Engineer: The target is 5-amino-6-(5-phosphoribosylamino)uracil reductase from Actinomycetes: MRRLLPEPGDGLTTEDVVEAYRLPPGRNLRVNFIASPDGSTTVAGKSRGLQMPGDLLVFRTLRALGDAILVGAGTAAAEGYGPMEDDPVVVRLREDLGRPATAPIVVVSRRASVPVDTRLIGGRAPSILVTCEAADPQRRAALAAAGLEVLVCGEDNVDLPLAQDRLAERGIEQLTCEGGPQLLHSALVAGVVDELDLSISPWLVGGHEVRLLPDVPLLAPSRLGLTSLLEEDGMLFVRYAIARN

The starting binder is a nanobody: EVQLVESGGGVVQPGGSLRLSCAASGFTFRNNYMYWYRQAAGIERELIASIVNGRTTEYADSVKGRFTISRDNSENTMYLQMNSLRAEDTGLYYCVKVTYDFDSPSADEFRYHWGQGTLVTVSS

With both chains numbered sequentially, how does it sit?

Analyst: The structures are computed, so every binding effect is a prediction rather than a measurement. CDR3 dominates: its Tyr100 lies against the target's Gln182, His185 and Ser186, its Phe102 nestles beside target Val108 and Leu183, and its Asp101 and Asp103 form salt bridges with target Arg111.

Engineer: Binder Asp108 makes no steady contact. Does lysine in its place sacrifice binding strength?

Analyst: No, predicted strength is preserved. Lysine finds no lasting partner either, so the starting design remains our template.

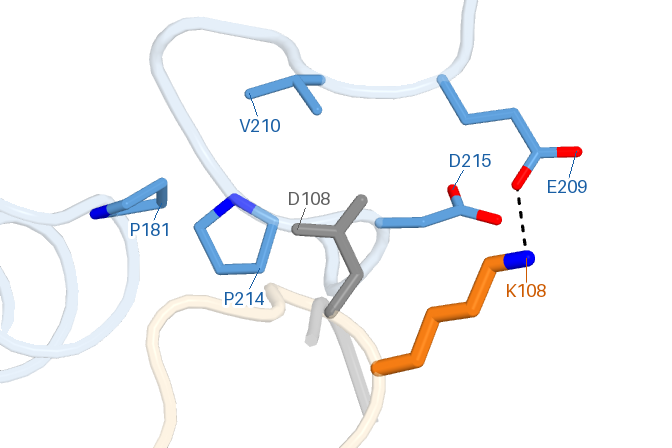
Lysine in place of Asp108 near target Glu209 and Asp215, with the old side chain gray, the new one orange and target residues blue. In every panel, a dashed line is a polar contact in that particular model; some don't hold up in repeat predictions, and the text doesn't count them.

Engineer: Binder Asn53 grazes target Pro161 and Ala190, while binder Phe110 rests on target Gln182, His185, Pro214 and Val216. Would a mutant with glutamine and proline in their respective places be preferred over the template?

Analyst: Yes, it is predicted to bind better, and both edits carry forward. Glutamine hydrogen-bonds to the target's Val158 backbone, while proline keeps the Val216 contact. Glutamine's longer reach may help, but neither edit is tested alone.

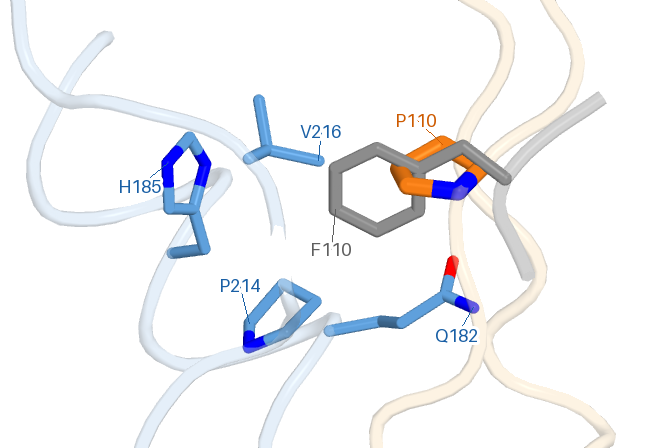
Proline in place of Phe110, near target Gln182, His185, Pro214 and Val216.

Engineer: Consider isoleucine in place of Ala107, which touches target Pro181. Does it raise, lower or preserve binding?

Analyst: It preserves predicted binding. Isoleucine also reaches target Val210, apparently to little benefit, so alanine stays.

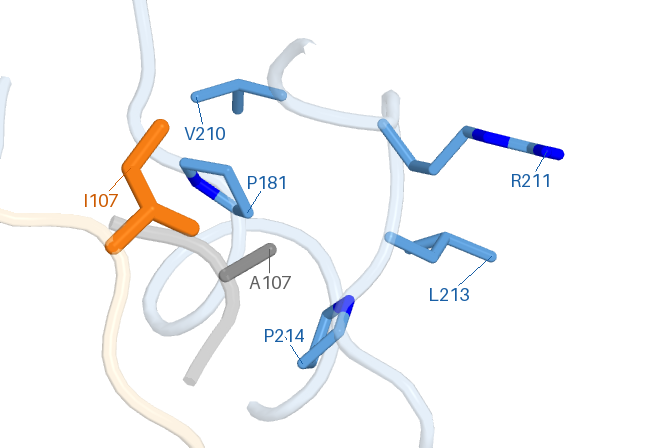
Isoleucine in place of Ala107, near target Pro181 and Val210.

Engineer: Binder Phe102 contacts target Val108, Val158, Gln182, Leu183 and Ser186, and pairs backbones with Ala73 and Gly74. How should threonine in its place rank?

Analyst: Above the template in predicted binding, so it is adopted. Threonine keeps the backbone pairing and adds hydrogen bonds to the backbone of target Val108 and Arg110, which may outweigh the lost packing.

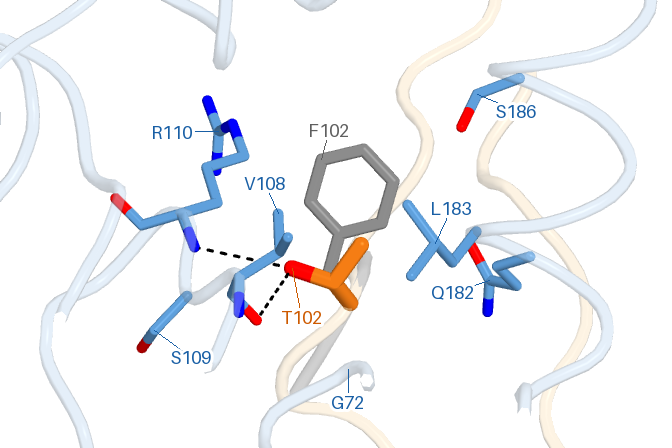
Threonine in place of Phe102, near target Val108, Arg110 and Leu183.

Engineer: Take arginine in place of Tyr33, tyrosine in place of Asp103 and valine in place of Pro110. The originals respectively touch target Ser186 and Val189; Ser109, Arg110, Arg111 and Ser113; and Gln182, Pro214 and Val216. A stronger or weaker candidate?

Analyst: Far weaker in prediction, with no reliable placement on the target. Losing aspartate's hydrogen bonds could contribute, though any of these edits might be responsible.

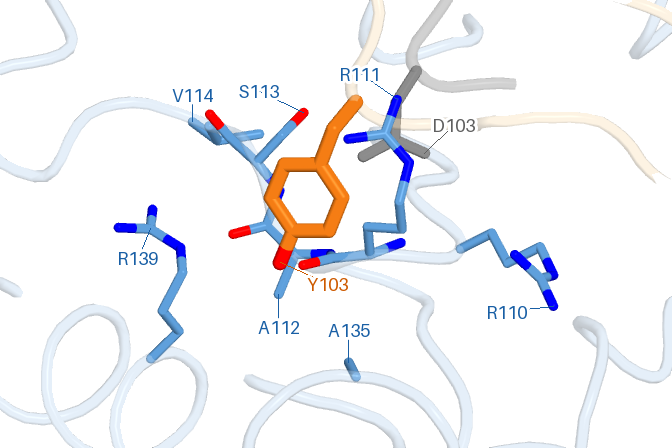
Tyrosine in place of Asp103, laid onto the template's pose near target Arg111 and Ser113.

Engineer: Binder Asn31 touches target Gly154 and hydrogen-bonds to Asp159 and the Glu155 backbone. Does threonine in its place sacrifice strength?

Analyst: Yes, predicted strength falls. Only the Gly154 contact survives, suggesting that threonine cannot reproduce the amide's hydrogen bonds.

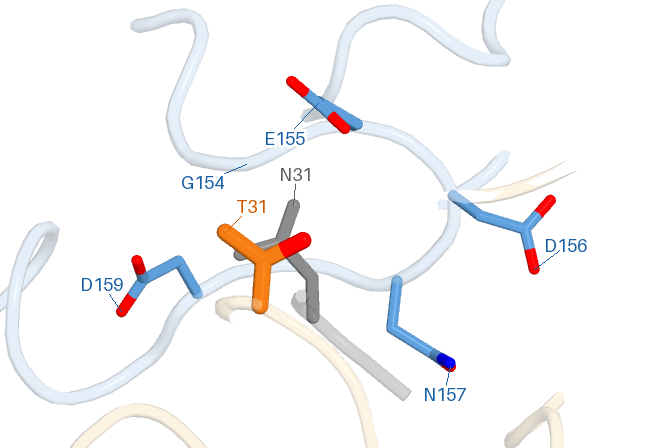
Threonine in place of Asn31, near target Gly154, Glu155 and Asp159.

Engineer: Binder Gln53 bonds to the backbone of target Val158 and Leu160, binder Thr56 skims target Val189 and Ala190, and binder Thr102 holds the bonds described earlier. Would aspartate, tyrosine and tryptophan in their respective places be preferred?

Analyst: No, the template is predicted to bind far better. Tyrosine meets target Pro161 and tryptophan fills phenylalanine's former pocket, but aspartate loses glutamine's bonds and sits near target Asp159. Charge repulsion is a plausible cause.

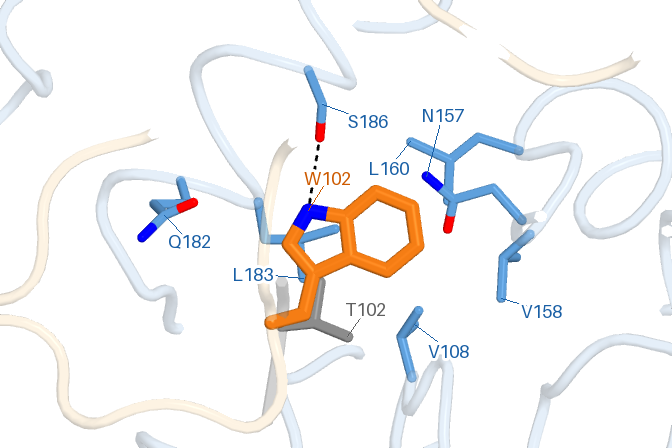
Tryptophan in place of Thr102, near target Val108, Val158 and Gln182.

Engineer: Consider isoleucine in place of Phe29, which lacks a steady contact, with arginine in place of Thr56 and tryptophan in place of Thr102, both starting from the same contacts as before. Does binding rise, fall or hold?

Analyst: Predicted binding rises, and this mutant becomes the template. Isoleucine finds no steady partner, arginine touches target Gly191, and tryptophan keeps the backbone pairing while pressing against target Val108, Val158, Leu160, Leu183 and Ser186. Filling this largely hydrophobic pocket may help. Credit cannot be assigned, but the previous failure probably stems from tryptophan's companion edits.

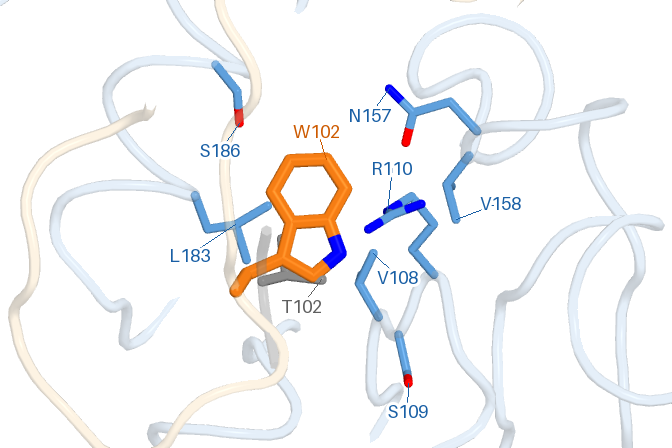
Tryptophan in place of Thr102, near target Val108, Leu183 and Ser186.

Engineer: Binder Asn32 hydrogen-bonds to target Asp156 and Asn157, binder Asp101 pairs with target Arg111, and binder Ser104 brushes target Gly74 and Arg111. How should arginine in place of Asn32, with leucine in place of both others, rank?

Analyst: Far below the template in predicted binding. No dependable pose emerges, so lost polar bonds are only a possible explanation.

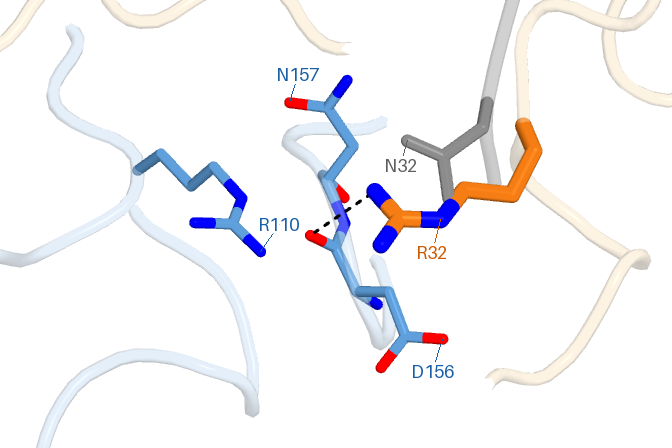
Arginine in place of Asn32, near target Arg110, Asp156 and Asn157.

Engineer: Would tryptophan in place of Glu58, which lies against target Leu219, make a stronger or weaker candidate?

Analyst: Weaker, the prediction suggests. Tryptophan also reaches target Ala220, but binder Thr28 loses contacts with target Asp156. The local contacts don't explain the decline.

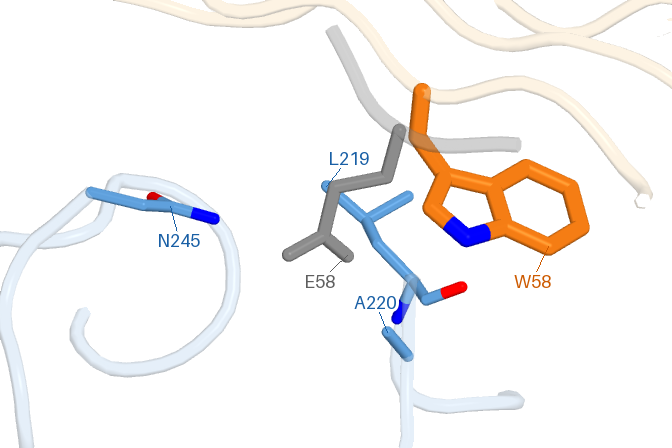
Tryptophan in place of Glu58, near target Leu219 and Ala220.

Engineer: Binder Asn31 bonds to target Glu155, binder Gln53 to target Val158 and Leu160, and binder Pro105 sits on target Gly74 and Ala78. Does aspartate in place of the first two, with alanine in place of Pro105, sacrifice strength?

Analyst: Yes, modelled strength drops. Binder Asp31 makes backbone hydrogen bonds, but the new aspartates face target Glu155 and Asp159, and alanine scarcely reaches proline's partners. Repulsion and reduced packing may both matter.

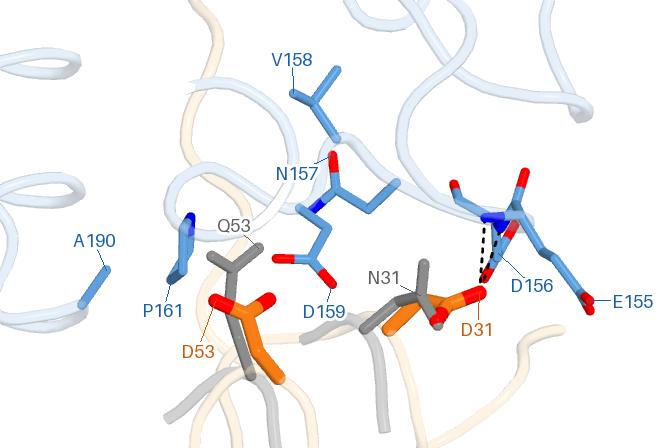
Aspartates in place of Asn31 and Gln53, near target Glu155, Asp156 and Asp159.

Engineer: Binder Phe27 grazes target Asp156, and binder Pro110 rests on target Gln182, Pro214 and Val216. Would arginine and histidine in their respective places be preferred?

Analyst: No, the template is expected to bind far better. Arginine forms a salt bridge with Asp156 but approaches the target's positive Arg110. Histidine hydrogen-bonds to Gln182 but loses Pro214. Repulsion or a less constrained loop could be responsible.

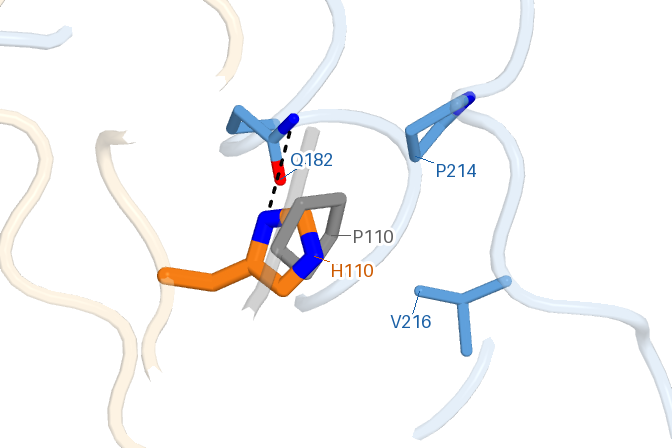
Histidine in place of Pro110, near target Gln182, Pro214 and Val216.

Engineer: Consider histidine in place of Arg55, which pairs with target Asp159 and touches Pro161, plus tryptophan in place of Tyr100, which hydrogen-bonds to target His185. Does that raise, lower or preserve binding?

Analyst: It lowers predicted binding. Histidine makes no steady contact, and tryptophan extends to target Pro214 and Val216 but lacks the hydrogen bond. The added packing apparently cannot repay the polar losses.

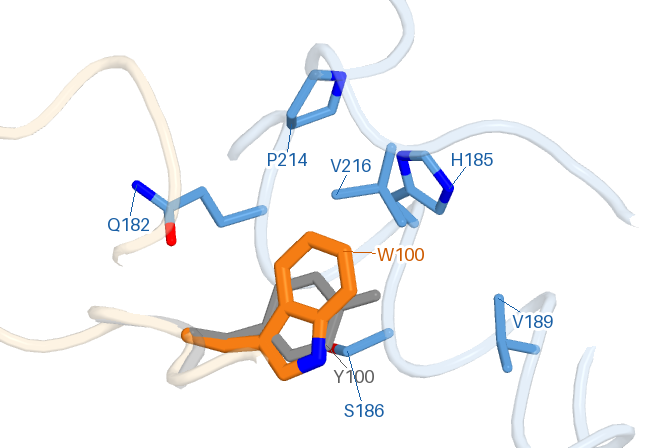
Tryptophan in place of Tyr100, near target His185, Pro214 and Val216.

Engineer: Binder Val52 contacts target Val189 and Ala190, and binder Pro105 contacts target Gly74 and Ala78. How should alanine and leucine in their respective places rank?

Analyst: Below the template in computed binding. Leucine keeps proline's partners, but alanine loses Ala190, and binder Arg55 loses its salt bridge. A loosened CDR2 or the loss of proline's rigidity may explain it.

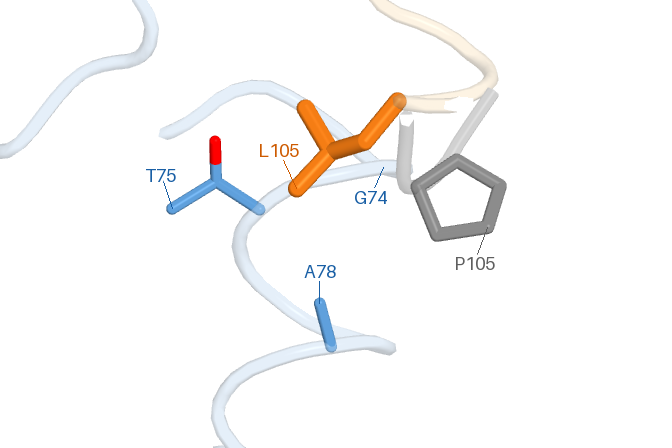
Leucine in place of Pro105, near target Gly74 and Ala78.

Engineer: Which design is best overall?

Analyst: The one carrying Ile29, Gln53, Arg56, Trp102 and Pro110. Its interface is confidently modelled, and it is predicted to bind far better than the start: EVQLVESGGGVVQPGGSLRLSCAASGFTIRNNYMYWYRQAAGIERELIASIVQGRRTEYADSVKGRFTISRDNSENTMYLQMNSLRAEDTGLYYCVKVTYDWDSPSADEPRYHWGQGTLVTVSS

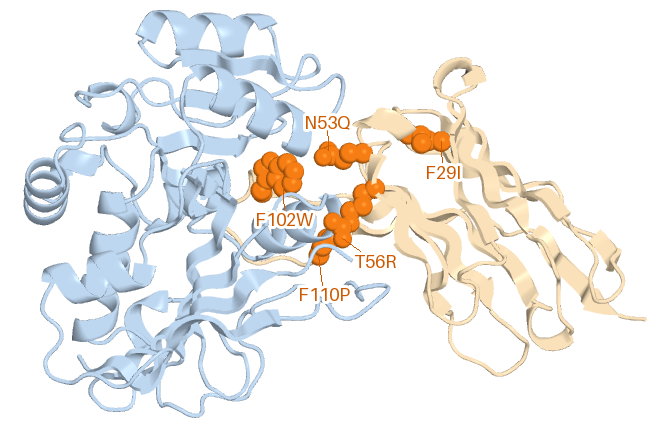
The final complex, with the target pale blue, the binder pale orange and changed side chains as orange spheres.

Engineer: What does this target want from a binder?

Analyst: The predictions favor a CDR3 anchored by backbone pairing at binder position 102, with either threonine's hydrogen bonds or, as in the best design, tryptophan's broad packing. Around it, they favor keeping aromatic Tyr100, acidic Asp101 and Asp103 beside target Arg111, and prolines at binder positions 105 and 110.

Along the target's acidic stretch from Glu155 to Asp159, they favor neutral amides at binder positions 31, 32 and 53, and arginine at 55. They discourage placing acids against that stretch or trading polar bonds for bulk. Many of these preferences rest on combined edits, so the evidence is firmest at binder positions 31 and 102.